The site on this MmcQ/YjbR family DNA-binding protein from Nonomuraea posed a problem of mixed chemistry. Its strands presented tyrosines, tryptophans and a phenylalanine among polar and charged side chains, so a binder had to cover aromatic rings while accommodating groups that would otherwise hydrogen-bond with water.

The target sequence was: MGVSVEEFMAIVLRLPEVSQHESAGYVGFKVRGKGFGYLWEETETVGLKATVEEQLALVAERPEVFEVQFTAGRFGWVVVRLAGIEADELAEMVTEAWSLSAPKRLIESTL

The starting design was an 80-residue minibinder: QTVEEFIEEVARAVRGFPTKREALIESARRSRRYLKRQGVPKAYYGQTLLSFIGRVAAALGVEVEDEDEVMRAQDRVIAE

Predicted structure:
């Protein structure tokens, strides 16, 4: 079915203490100064923070939806094609990405 | 030239750079030139360029500790 850029924005901005910034062709998202997501409107894709284990699993199972972006530290960033993902699944992935960057205190008060 | 051959070529070219930051920036510059040669429209550089920077870092064996390292290199090159 797919998720629009507008729907993605609604999903990500509901999470507490999310800030956004725009730069060269993307909108980036941070919580307490740590990035967890990037939106590329021109390609209708998002880059999301994940564990390396989850990154590899997603790409192996659904390569038409998910692609490896890069690895940074213990994290594997995943490109998600918005046209190929359901809103509920995207919301779960965005929440998980946010939780990987949010301090424990904030996570506990939110989830 | 295949993407894999290009990535390895860039990794070899920047291996001797004095800092990770300089290596990532030059990787971004070379990747942008490669994408232009391949006919990729400028509007599509963003996410693809970032992925290329990450692949060069992996080929170098350089640990990217935080995603900001690659985002800053991309931002620097796009601003040029």
């Amino acid at each position: 079915m797919g998720v629009s850029v507008e729907e993605f924005m609604a999903i990500v901005l509901r999470l507490p203490e999310v800030s956004q910034h725009e730069s060269a062709g993307y909108v980036g998202f941070k919580v307490r100064g740590k990035g967890f997501g990037y939106l590329w409107e021109e390609t209708e894709t998002v880059g999301l923070k994940a564990t390396v284990e989850e990154q590899l699993a997603l790409v192996a199972e659904r390569p038409e939806v998910f692609e490896v972006q890069f690895t940074a530290g213990r994290f594997g960033w995943v490109v998600v094609r918005l046209a190929g993902i359901e809103a509920d699944e995207l919301a779960e992935m965005v929440t998980e990405a946010w939780s990987l960057s949010a301090p424990k205190r904030l996570i506990e008060s939110t989830l | 030239q295949t993407v894999e051959e290009f990535i390895e070529e860039v990794a070899r070219a920047v291996r001797g750079f004095p800092t990770k930051r300089e290596a990532l920036i030059e990787s971004a510059r070379r990747s942008r030139r490669y994408l232009k040669r391949q006919g990729v429209p400028k509007a599509y550089y963003g996410q693809t360029l970032l992925s290329f920077i990450g692949r060069v870092a992996a080929a170098l064996g350089v640990e990217v500790e935080d995603e900001d390292e690659v985002m800053r290199a991309q931002d620097r090159v796009i601003a040029e």

All structures were computed, and the effect of each substitution was inferred from a model's assessment of the interface rather than measured.

Initially, the binder's third helix laid Q47 and L50 against target W40, and the following loop met target A72 and G73 through V64. On the fourth helix, E67, V70 and M71 shared a cluster of target rings, while D75 hydrogen-bonded to target S23 and Y26. Each step modified the incumbent, the best design up to that point.

The first step combined R76E and I78T in the fourth helix, and predicted binding improved. Position 76 had no stable target contact with either side chain, and threonine at 78 rested on target A24 as isoleucine had. Farther away, binder Q47 traded packing on target V79 for a hydrogen bond to target T43. These small differences did not reveal which substitution helped, and both were carried forward.

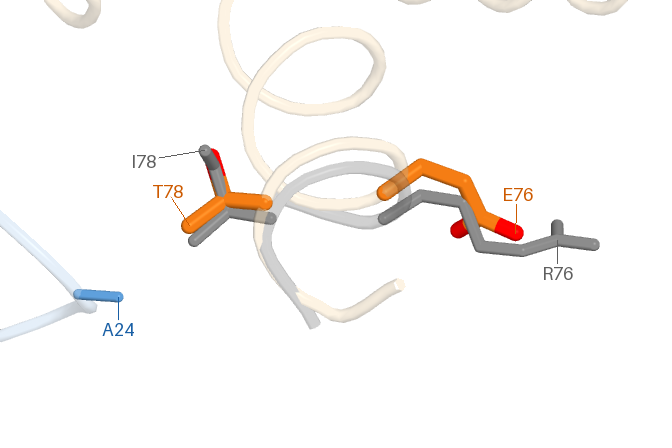
I78T and R76E are shown with target A24, with old side chains in gray, new ones in orange and the target in blue. Each close-up shows one of several predicted models, with close polar atoms joined by dashes; the discussion ignores those that don't recur across predictions.

Y44F and S51T in the third helix, together with E67F in the fourth, greatly reduced predicted binding. F44 still touched target T43, and T51 made fuller contact with target Q69. F67 stayed among target Y38, F70 and W77 but could not reproduce glutamate's hydrogen bond to Y38. The binder also shifted, losing the backbone hydrogen bond between its V64 and target G73. The incumbent was kept.

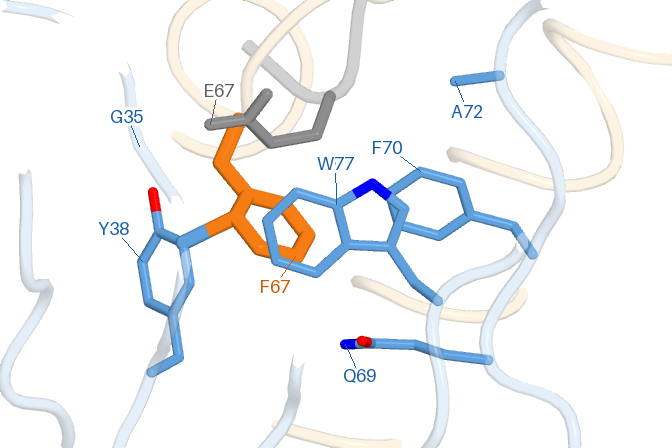
E67F is shown with target G35, Y38, Q69, F70, A72 and W77.

Next came E65Y in the binder's loop, which reduced predicted binding and was discarded. Both side chains only grazed target A72 and G73, so the contacts did not explain the loss.

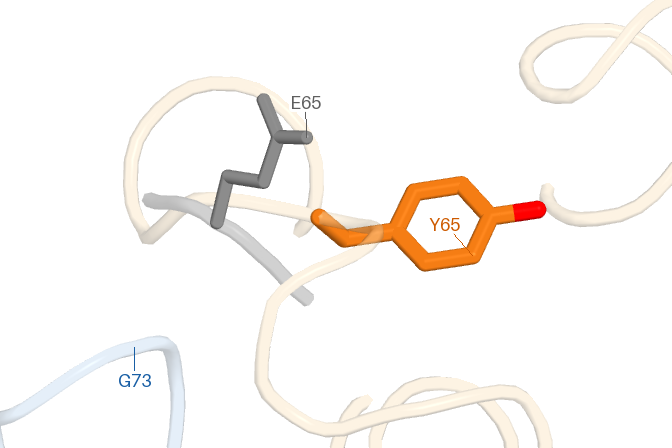
E65Y is shown with target G73.

With T78M, predicted binding improved, and methionine joined the incumbent. It lay against target A24 just as threonine had, while binder Q47 returned to target V79 and released target T43. A flexible, unbranched side chain may have suited this helical position better, although its contact partner was the same.

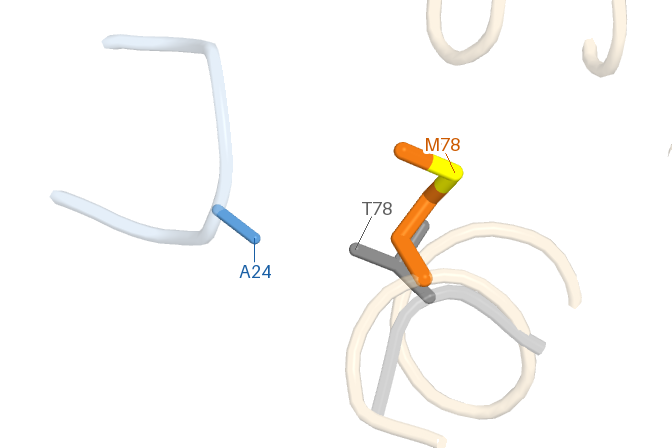
T78M is shown with target A24.

The fifth step made Q47M, E65H and E67V, and predicted binding fell sharply. M47 still covered target W40 but gave up hydrogen bonds to target T45 and Q69, and H65 found no lasting partner. V67 kept its three aromatic neighbors without the hydrogen bond to target Y38, and the loop's backbone bond to target G73 disappeared. The loss of polar pairing was a plausible cause, and none of the three was retained.

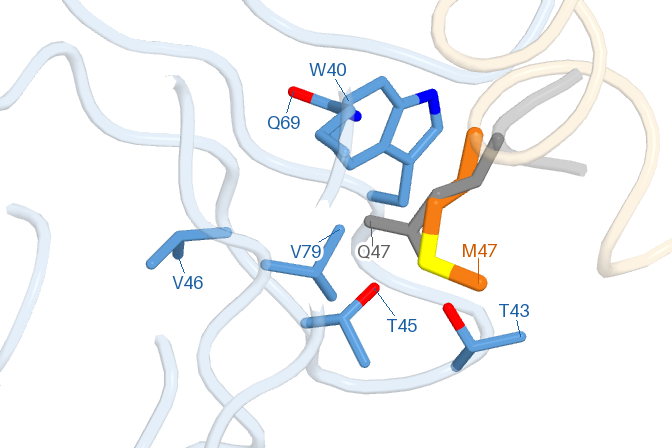
Q47M is shown with target W40, T43, T45, V46, Q69 and V79.

E67S, made alone, reduced predicted binding. Serine preserved a hydrogen bond to target Y38 and contact with target F70 and W77, but no longer packed against Y38. A new salt bridge from binder D68 to target K30 did not compensate. Glutamate stayed, its length or charge apparently supplying something that a short hydroxyl side chain could not.

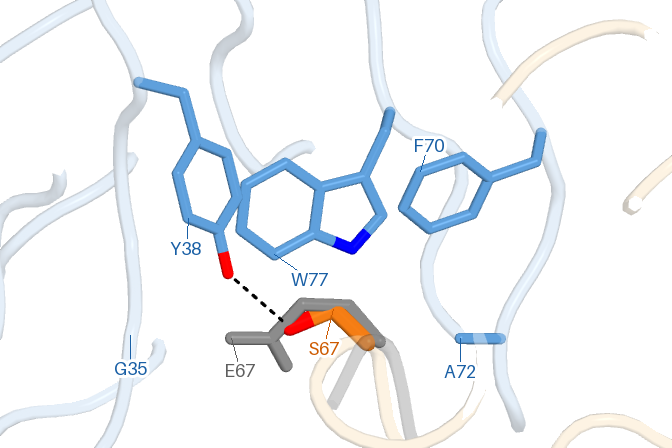
E67S is shown with target G35, Y38, F70, A72 and W77.

When Y44A, E67P and M71E were combined, predicted binding was greatly reduced. A44 largely withdrew from target T43. Proline at 67 retained only target W77 and lost the hydrogen bond to target Y38. E71 formed hydrogen bonds to target H21 and Y38, but put a charge against rings that methionine had covered, possibly at a cost in desolvation. Binder L50 also left target W40 and Q69, and the incumbent stood.

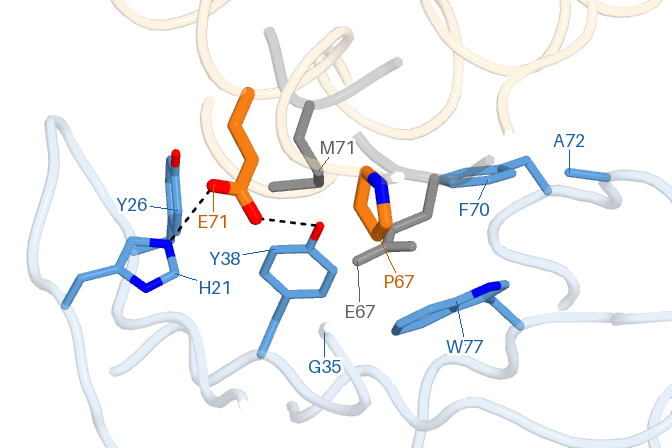
E67P and M71E are shown with target H21, Y26, G35, Y38, F70, A72 and W77.

The eighth step isolated E67F, which greatly reduced predicted binding and was dropped. Phenylalanine again packed against target Y38, F70 and W77, and binder D68 paired with target K30, but the hydrogen bond to Y38 was gone. Set beside the milder loss with serine, this suggested that the aromatic cluster needed a polar partner for its tyrosine hydroxyl more than another ring.

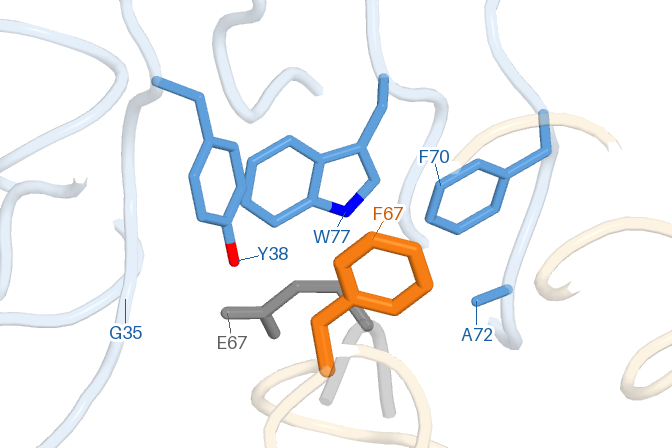
E67F is shown with target G35, Y38, F70, A72 and W77.

Pairing Q47F with Q74Y left predicted binding essentially unchanged. F47 kept target V79 but lost target W40 and the hydrogen bonds that Q47 had made. In the fourth helix, Y74 turned a glancing contact into packing on target A24 and Y26, with a hydrogen bond to the A24 backbone. Gains and losses may have canceled, or neither may have mattered much. The incumbent remained.

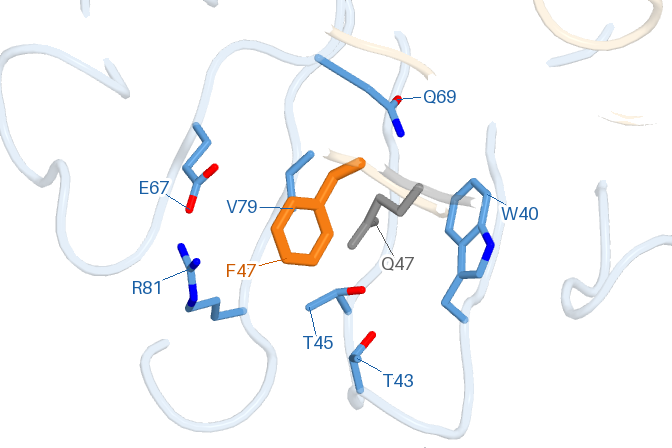
Q47F is shown with target residues W40, T43, T45, E67, Q69, V79 and R81.

Q47F by itself also made no appreciable difference to predicted binding and was not adopted. This time the ring spread across target W40, T43, T45 and V79. Nonpolar contact could apparently stand in for the hydrogen bonds to target T45 and Q69.

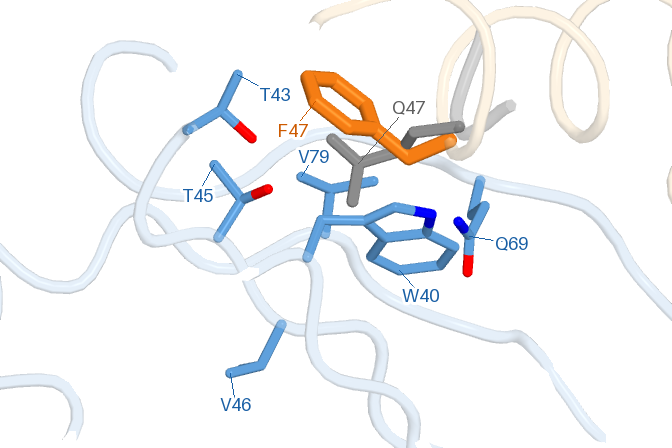
Q47F is shown with target W40, T43, T45, V46, Q69 and V79.

D66E in the loop, with E67L and D75Y in the fourth helix, brought a large reduction in predicted binding. The variant could not be placed reliably on the target, so its contacts were unknown, and it was set aside. It lacked the carboxylates that had bonded to target Y38 from position 67 and to target S23 and Y26 from position 75, which may have contributed.

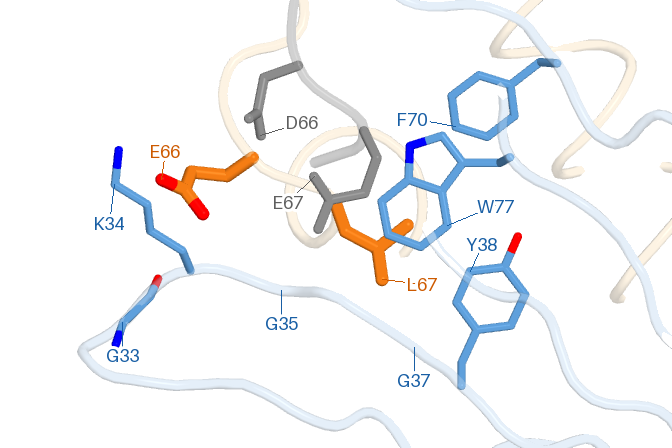
E67L and D66E are shown with target G33, K34, G35, G37, Y38, F70 and W77.

The twelfth step put Y44F, Q47E and L50K into the third helix, and predicted binding dropped steeply. Again the binding geometry was uncertain, and the incumbent held. Q47 had covered target W40 and V79, and L50 had covered target W40, Q69 and F70. Charges probably suited this largely nonpolar patch poorly, though neither was tested alone.

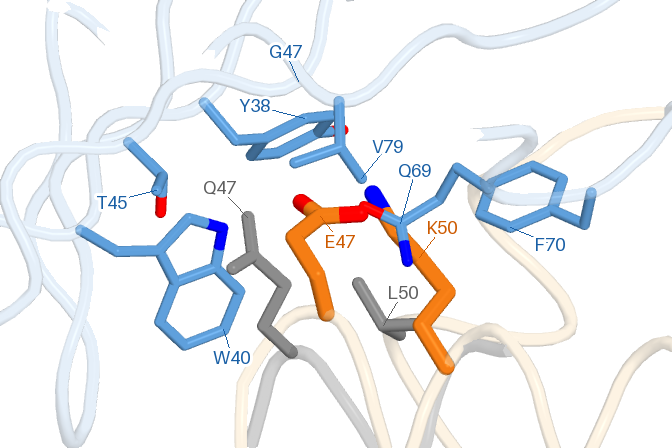
Q47E and L50K are shown with target Y38, W40, T45, G47, Q69, F70 and V79, with the variant overlaid on the incumbent's pose.

After Q74H, predicted binding was about the same. Histidine settled onto target A24, Y26 and W40, which glutamine had only brushed, while binder Q47 lost its backbone hydrogen bond with target Q69. As in the variant with tyrosine here, added contact brought no net benefit, so Q74 stayed.

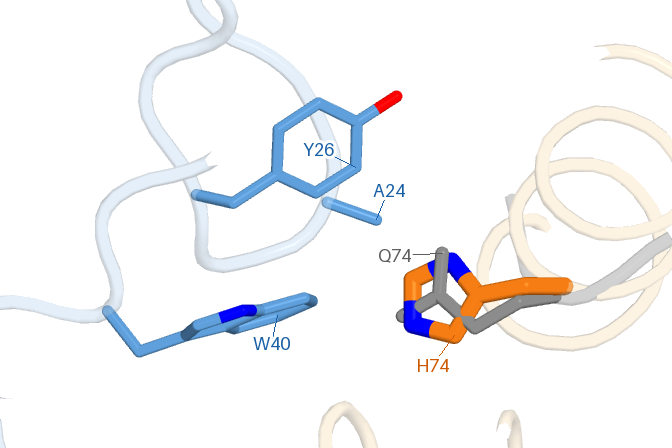
Q74H is shown with target A24, Y26 and W40.

Y44A, Q47A and L50P, all in the third helix, improved predicted binding. A44 scarcely reached target T43, A47 kept only target W40, and P50 retained leucine's partners, target W40, Q69 and F70. New backbone hydrogen bonds joined binder G46 to target W40 and binder E65 to target G73, and binder S51 came to rest on target Q69. Proline often disrupts helices, but here the smaller side chains may have let the backbone seat more closely. The credit could not be divided, and all three entered the incumbent.

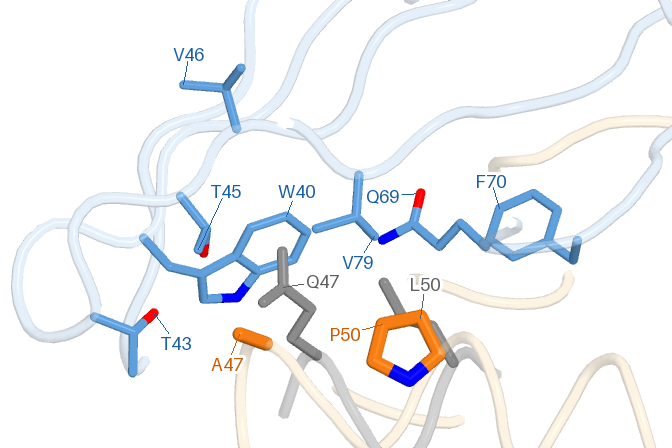
Q47A and L50P are shown with target W40, T43, T45, V46, Q69, F70 and V79.

S51A, beside the new proline, left predicted binding effectively unchanged. Alanine met target Q69 as serine had, suggesting that the hydroxyl contributed little. Serine was retained.

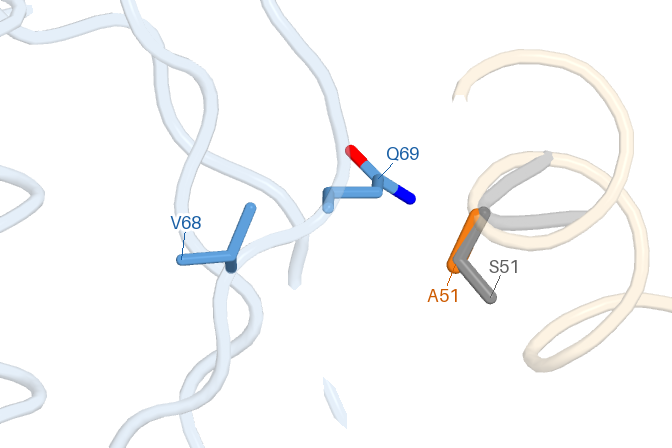
S51A is shown with target V68 and Q69.

The sixteenth step introduced A43I, A47I and M71W, and predicted binding was greatly reduced. I43 remained on target E42, I47 extended from target W40 to T43, T45 and V79, and W71 added contact with target F70 and a hydrogen bond to target Y38. However, binder P50 lost target W40, and binder E67 lost its own bond to Y38. The extra bulk seemed to displace more useful interactions than it created, and the variant was rejected.

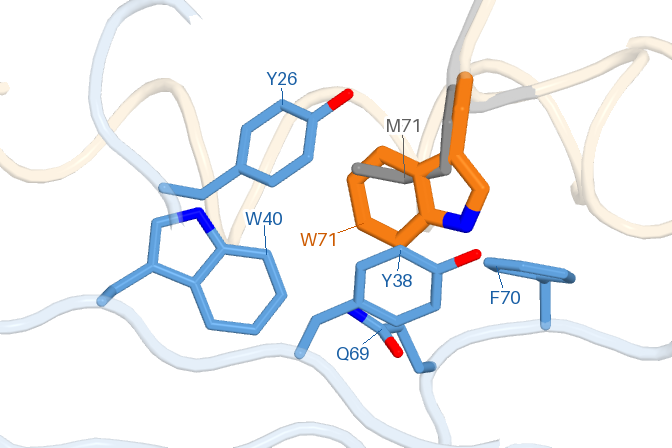
M71W is shown with target Y26, Y38, W40, Q69 and F70.

The best design therefore came from the fourteenth step and carried Y44A, Q47A, L50P, R76E and I78M, the last by way of threonine. Its interface was modeled with confidence, and its predicted binding was greatly improved over the start.

Its sequence was: QTVEEFIEEVARAVRGFPTKREALIESARRSRRYLKRQGVPKAAYGATLPSFIGRVAAALGVEVEDEDEVMRAQDEVMAE

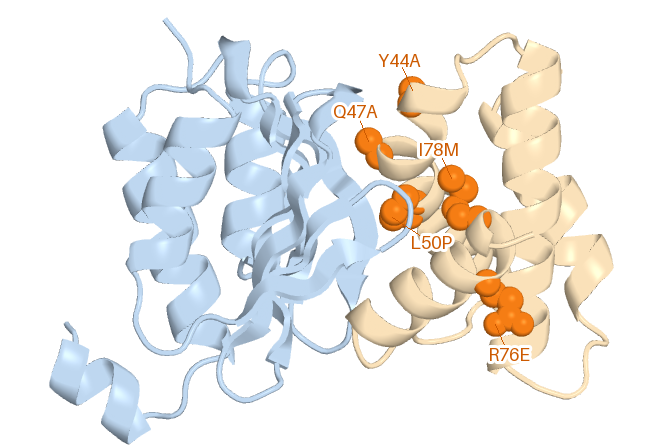
The final complex is shown with the target in pale blue, the binder in pale orange and the side chains that differ from the start as orange spheres.

The predictions most clearly favored glutamate at binder position 67, packed among target Y38, F70 and W77 and hydrogen-bonded to Y38. Every variant that replaced it fared worse. Around it, the best design placed nonpolar V70 on target F70 and flexible M71 on target Y26, Y38 and W40, with acidic D68 at target K30 and D75 at target S23 and Y26, although none of these four was varied alone. Methionine was preferred to threonine at 78, even though it was not among the final steady contacts.

On the third helix, the predictions favored the compact combination of A44, A47 and P50, accompanied by backbone hydrogen bonds from binder G46 to target W40 and from binder V64 and E65 to target G73. Binder positions 51 and 74 tolerated some change without gain. The choices to avoid were an aromatic or other nonpolar residue at 67, tyrosine at 65 and, on the weaker evidence of combined substitutions, charges at 47 and 50 or added bulk at 43, 47 and 71 together.